Engineer: The target is a Zn ribbon-containing RNA-binding protein from Flavobacteriales, possibly one domain of it. Its mostly helical site mixes hydrophobic and charged side chains. How does a binder cover the greasy surface while accommodating the charges beside it?

Target sequence: MKKSNEMSLGDAIQAFLKTNELDEKLLETEIYARWEELAGNAINLKTNKVKVEKGILTVYVNSSVVRNELSLRRSELLERVNLKLRGKGNLKGIQIK

Starting minibinder: NLKELLEERVELLKELIEIAEAAGDGNDYDGAIKAVKKVKKKVEKLLDKAKEEYKTADEEEKPGYKNLIEDLEDMIKKIEQLIEMIERMKEEHS

Analyst: The starting design uses mainly helices 1 and 3 to cover target L9, I13, F16, L17, L22 and L26, with polar groups alongside. All structures and binding outcomes here are computed predictions, not measurements. Each mutant is built on the working design, the best so far, and only improvements carry forward.

Engineer: What does D to T at position 25 do?

Analyst: Predicted binding stays level. Binder D25, in a loop, lies near the similarly negative target D11. Threonine removes that charge and only grazes target S8, so any repulsion there seems to cost little.

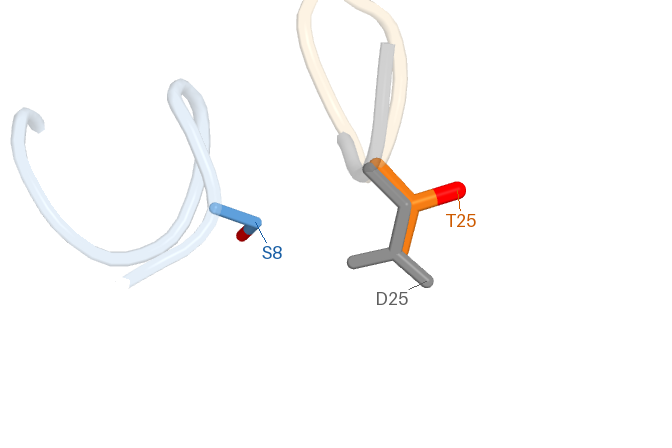
D to T at position 25 near target S8, with the old side chain gray, the new one orange and target residues blue. Here and below, any dashes link polar atoms that lie close in one sampled model; only those that persist from model to model count as bonds in the text.

Engineer: And D to G at position 25?

Analyst: It is an equivalent predicted binder. Glycine also removes the charge near target D11 and brushes S8. Since aspartate, threonine and glycine fare alike, this side chain probably contributes little.

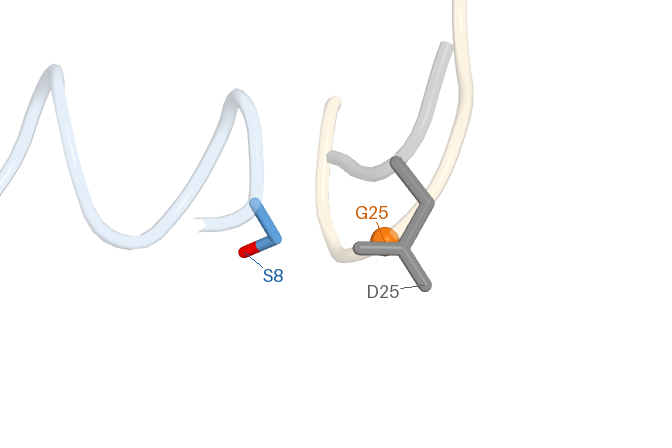
D to G at position 25, beside target S8.

Engineer: What about N to H at position 67, in helix 3?

Analyst: The prediction hardly moves. Asparagine just reaches target K49, while the larger histidine ring rests against it, and binder D25 is no longer close to target D11. The fuller contact brings no evident benefit.

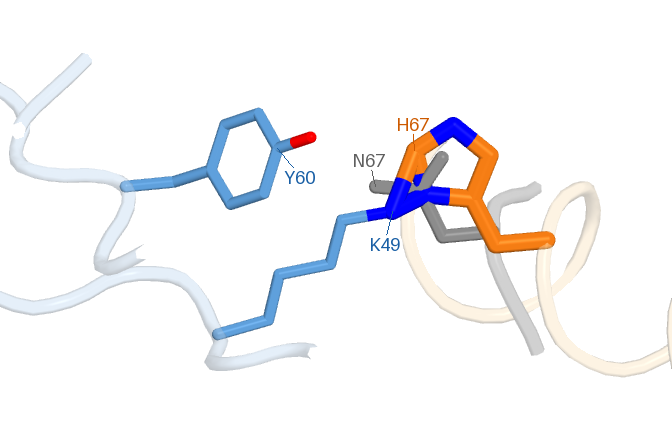
N to H at position 67, with target K49 and Y60.

Engineer: How does G to E at position 24 fare?

Analyst: This loop mutant is a comparable predicted binder. Glycine's backbone hydrogen bond to target G10 goes, and glutamate replaces binder D25 as the acid near target D11. Binder K3 gains contact with target A33, so losses and gains may cancel.

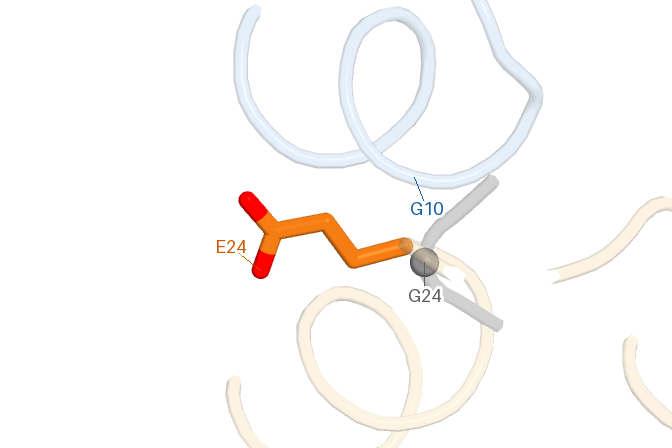
G to E at position 24, beside target G10.

Engineer: What follows from N to D at position 67?

Analyst: No real change in predicted binding. Aspartate might be expected to attract target K49, but it loses even asparagine's faint contact. Neither more nor less contact with that lysine seems to matter.

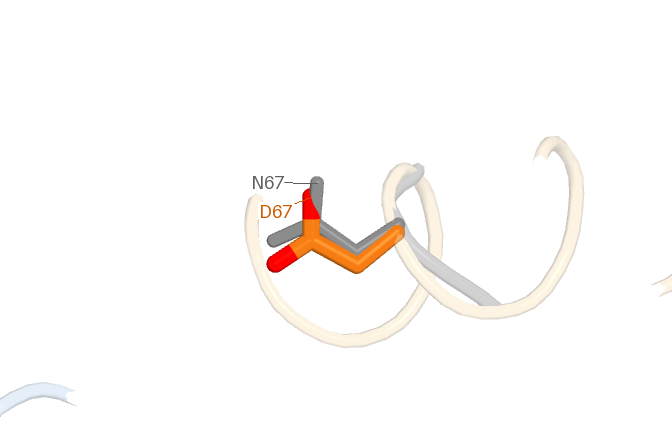
N to D at position 67, with no target residue close enough to draw.

Engineer: And Q to E at position 81, in helix 3?

Analyst: Predicted binding is much the same. Both side chains lie against target F16, and their similar shapes probably preserve the fit despite the new charge. Elsewhere, binder D25 moves out of range of target D11.

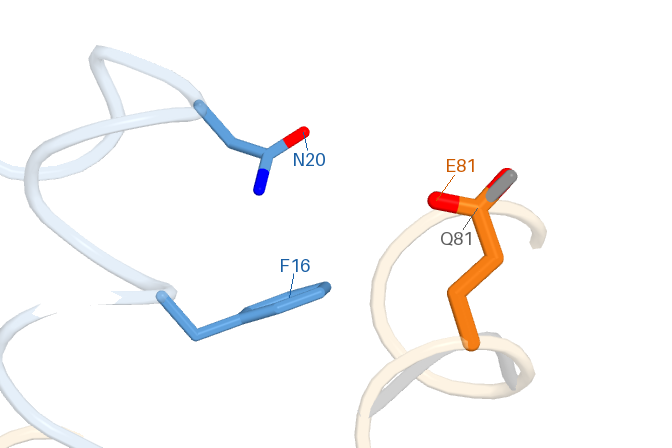
Q to E at position 81, with target F16 and N20.

Engineer: What does E to D at position 60 give?

Analyst: A similar predicted binder. This helix 3 position has no lasting target contact with either acid, so shortening the side chain by a methylene leaves the interface as it is.

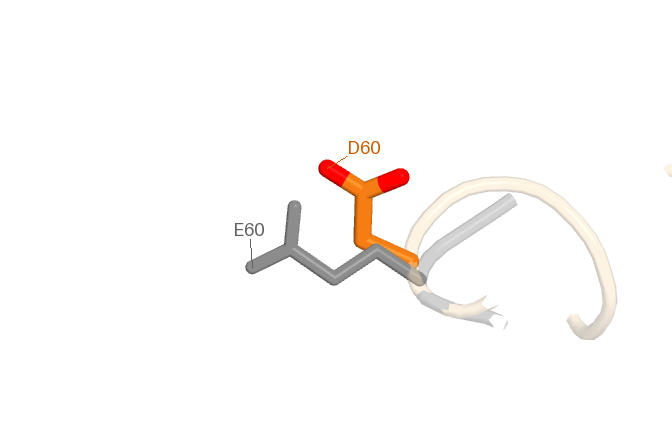
E to D at position 60, with no target residue in view.

Engineer: How about L to V at position 13, in helix 1?

Analyst: It is neither a better nor a poorer predicted binder. Leucine spans target L22, K25 and L26, whereas the shorter valine reaches only L26. Binder D25 also parts from target D11. The contacts don't explain why the lost packing is tolerated.

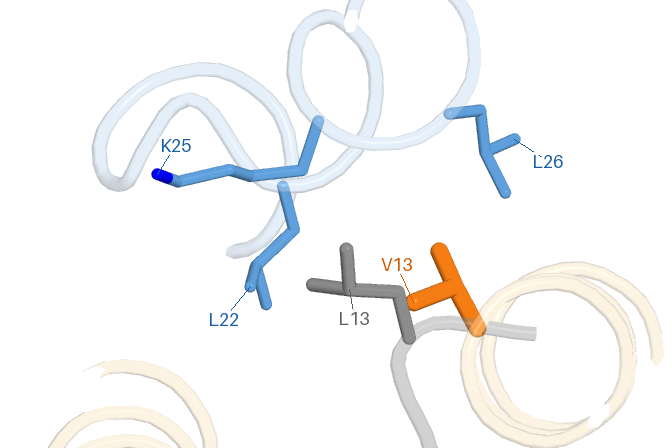
L to V at position 13, facing target L22, K25 and L26.

Engineer: And V to T at position 36, in helix 2?

Analyst: That mutant is a better predicted binder and becomes the working design. A hydroxyl replaces a methyl, but neither residue has steady contact with the target. Binder D25 is no longer near target D11, yet that also happens in mutants with no gain, so the contacts leave this improvement unexplained.

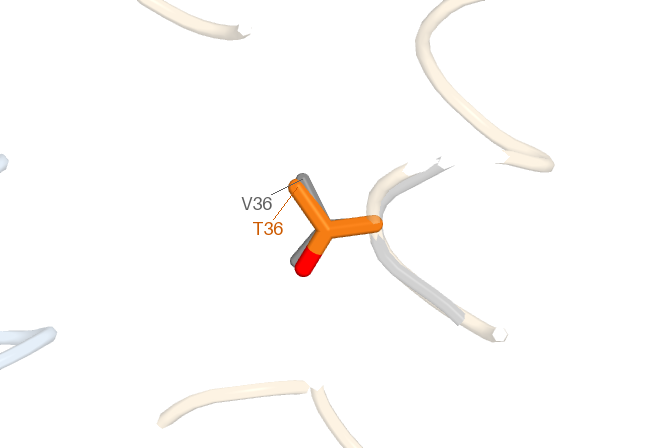
V to T at position 36, with no target residue nearby.

Engineer: With T36 in place, what does Y to K at position 54 do?

Analyst: Predicted binding holds steady. Exchanging an aromatic ring for a flexible, positive chain is a big chemical change, but neither engages the target from this part of helix 2.

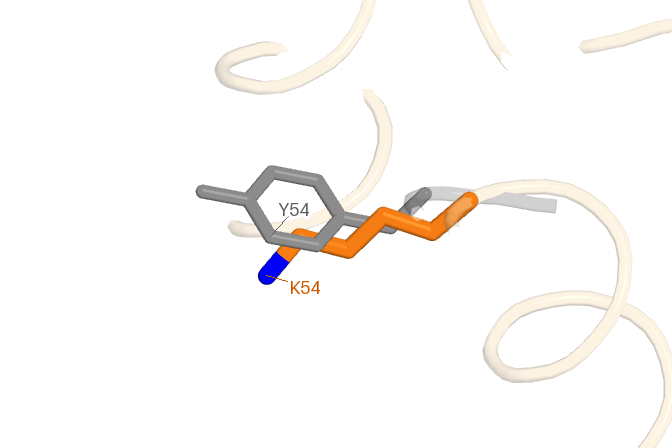
Y to K at position 54, with no target residue in range.

Engineer: What about L to I at position 82, in helix 3?

Analyst: It is a poorer predicted binder, so L82 stays. Leucine nestles against target I13 and F16, while isoleucine keeps only F16. The two are equally large, but isoleucine branches nearer the backbone, which probably fits this hydrophobic patch less well.

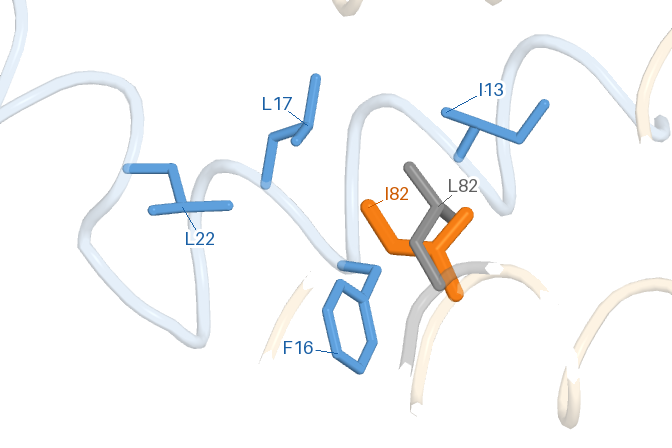
L to I at position 82, among target I13, F16, L17 and L22.

Engineer: How does R to K at position 9, in helix 1, turn out?

Analyst: A far better predicted binder results, and it becomes the working design. Like arginine, lysine lies along target K25 and T29, hydrogen bonds to T29 and keeps a positive charge near K25. The visible difference is a new hydrogen bond from binder K3 to the backbone of target A33. The slimmer lysine may let the helix settle more comfortably, though its own contacts don't explain so large a gain.

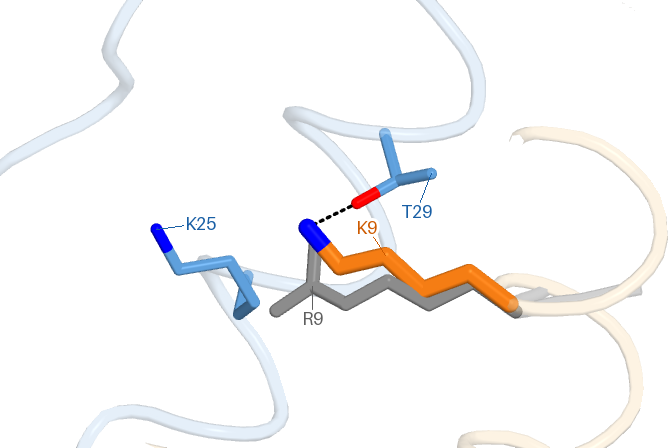
R to K at position 9, with target K25 and T29.

Engineer: And L to F at position 2, at the start of helix 1?

Analyst: Phenylalanine makes a better predicted binder and joins K9 and T36 in the working design. Leucine only skims target Y32, whereas the broad aromatic ring sits against it, a plausible source of the gain. Binder D71 loses its packing against target K25 but keeps their salt bridge. Binder K3's hydrogen bond to target A33 also goes, suggesting that it is dispensable.

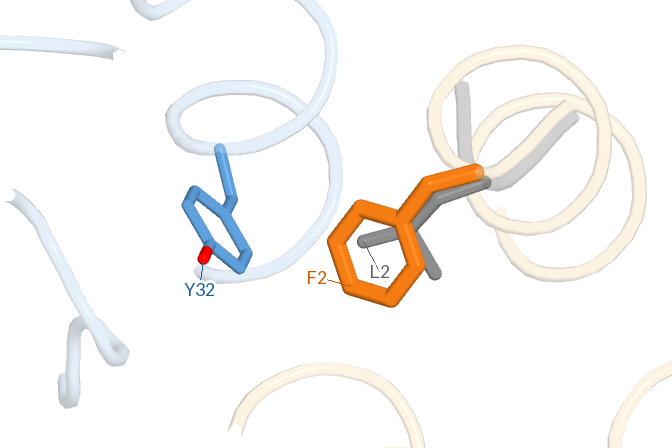
L to F at position 2, beside target Y32.

Engineer: What does E to K at position 80 do?

Analyst: It leaves predicted binding about where it is. Although its helix 3 neighbours meet the target, neither residue at this position does so steadily, which probably explains why charge reversal is tolerated.

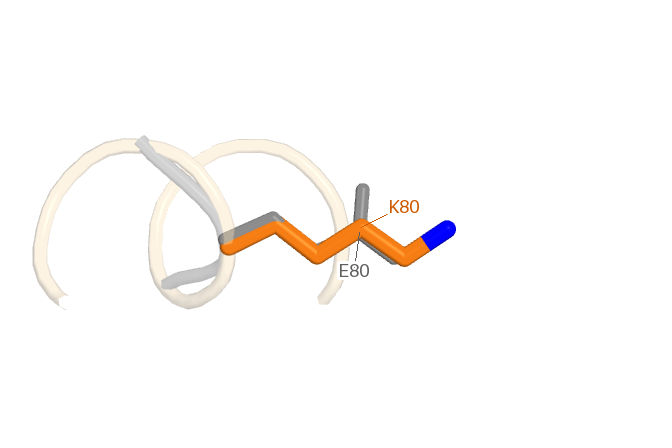
E to K at position 80, with no target residue close by.

Engineer: And E to K at position 52, in helix 2?

Analyst: The mutant is an equivalent predicted binder. Neither glutamate nor lysine has a consistent partner on the target. Binder D71 regains its packing against target K25, without apparent benefit.

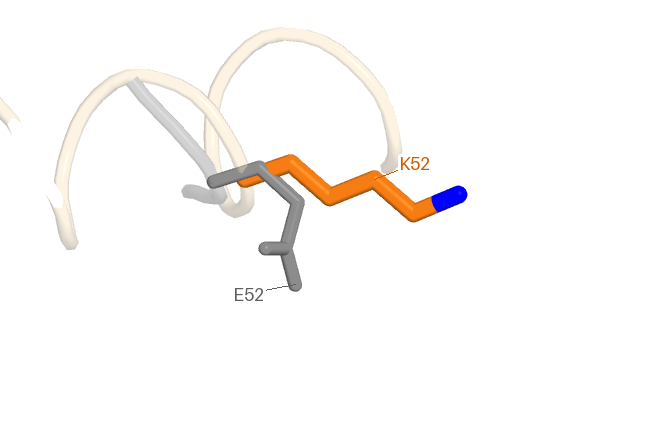
E to K at position 52, with no target residue near enough to show.

Engineer: How about D to Y at position 71, in helix 3?

Analyst: This is a far poorer predicted binder, and D71 is retained. Aspartate forms a salt bridge with target K25, despite lying near the negative E28. Tyrosine gives up that pairing and merely brushes target L22. On helix 1, binder F2 loses target Y32, and binder L6 loses T29 and A33. The missing charge, the added bulk or both may shift how the binder sits.

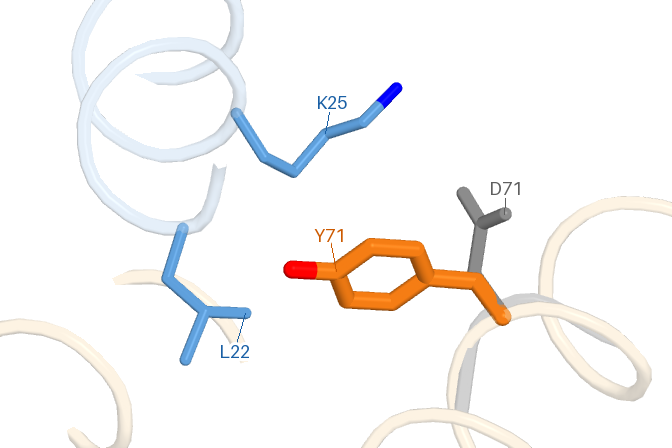
D to Y at position 71, with target L22 and K25.

Engineer: What comes of K to V at position 3, in helix 1?

Analyst: Predicted binding is essentially unchanged. Lysine and valine each make only glancing contact with target A33, so the working design seems to need neither length nor charge here.

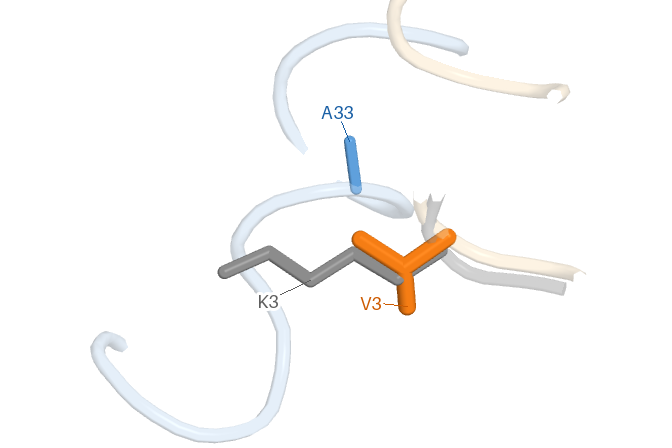
K to V at position 3, near target A33.

Engineer: And A to R at position 20, also in helix 1?

Analyst: It is a comparable predicted binder, so A20 stays. Both residues contact target I13 and Q14, but the surroundings rearrange. Binder L16 and I17 gain target L22 and L26 respectively, and binder N27 hydrogen bonds to the backbone of target L9. Meanwhile binder L6, K9 and L13 lose their packing against target T29, K25 and L22 respectively. The exchanges appear to balance.

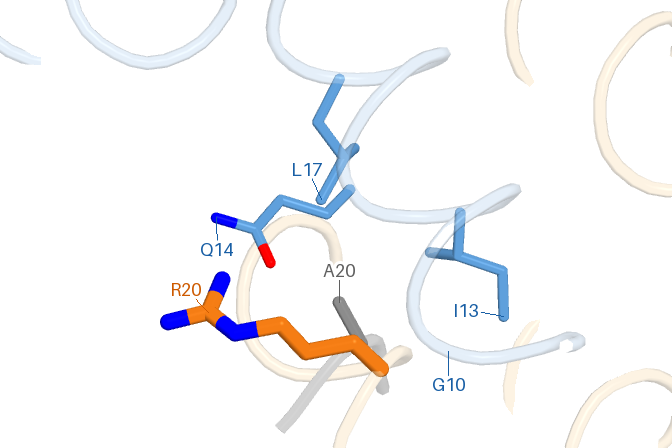
A to R at position 20, with target G10, I13, Q14 and L17.

Engineer: Which design is best overall?

Analyst: The one combining V to T at position 36, R to K at position 9 and L to F at position 2. It is a far better predicted binder than the start, with a confidently modelled interface.

Final sequence: NFKELLEEKVELLKELIEIAEAAGDGNDYDGAIKATKKVKKKVEKLLDKAKEEYKTADEEEKPGYKNLIEDLEDMIKKIEQLIEMIERMKEEHS

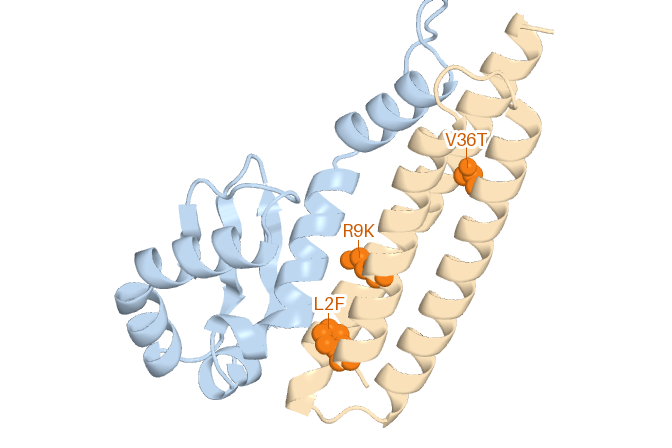
The whole final complex, with the target pale blue, the binder pale orange and the side chains that differ from the start as orange spheres.

Engineer: So what does this target want from a binder?

Analyst: The predictions favor well-fitted hydrophobic cover. Binder L82, M85, I86 and M89 cover the patch formed by target L9, A12, I13 and F16, with leucine preferred over isoleucine at position 82. Binder L6, V10 and L13 follow the target from L22 to A33, although valine is tolerated at position 13. An aromatic ring at position 2 suits target Y32.

Among polar positions, they favor aspartate at 71, paired with target K25, and lysine over arginine at 9, beside target T29. Threonine at 36 helps for no visible reason. The final model also has a salt bridge from binder K14 to target E30 and a hydrogen bond from binder K78 to the backbone of target N20, though no mutant tests either.

The predictions argue against early branching at position 82 and against trading the acid at 71 for a bulky neutral ring. They offer little for removing the loop's negative charge or reversing charges away from the interface.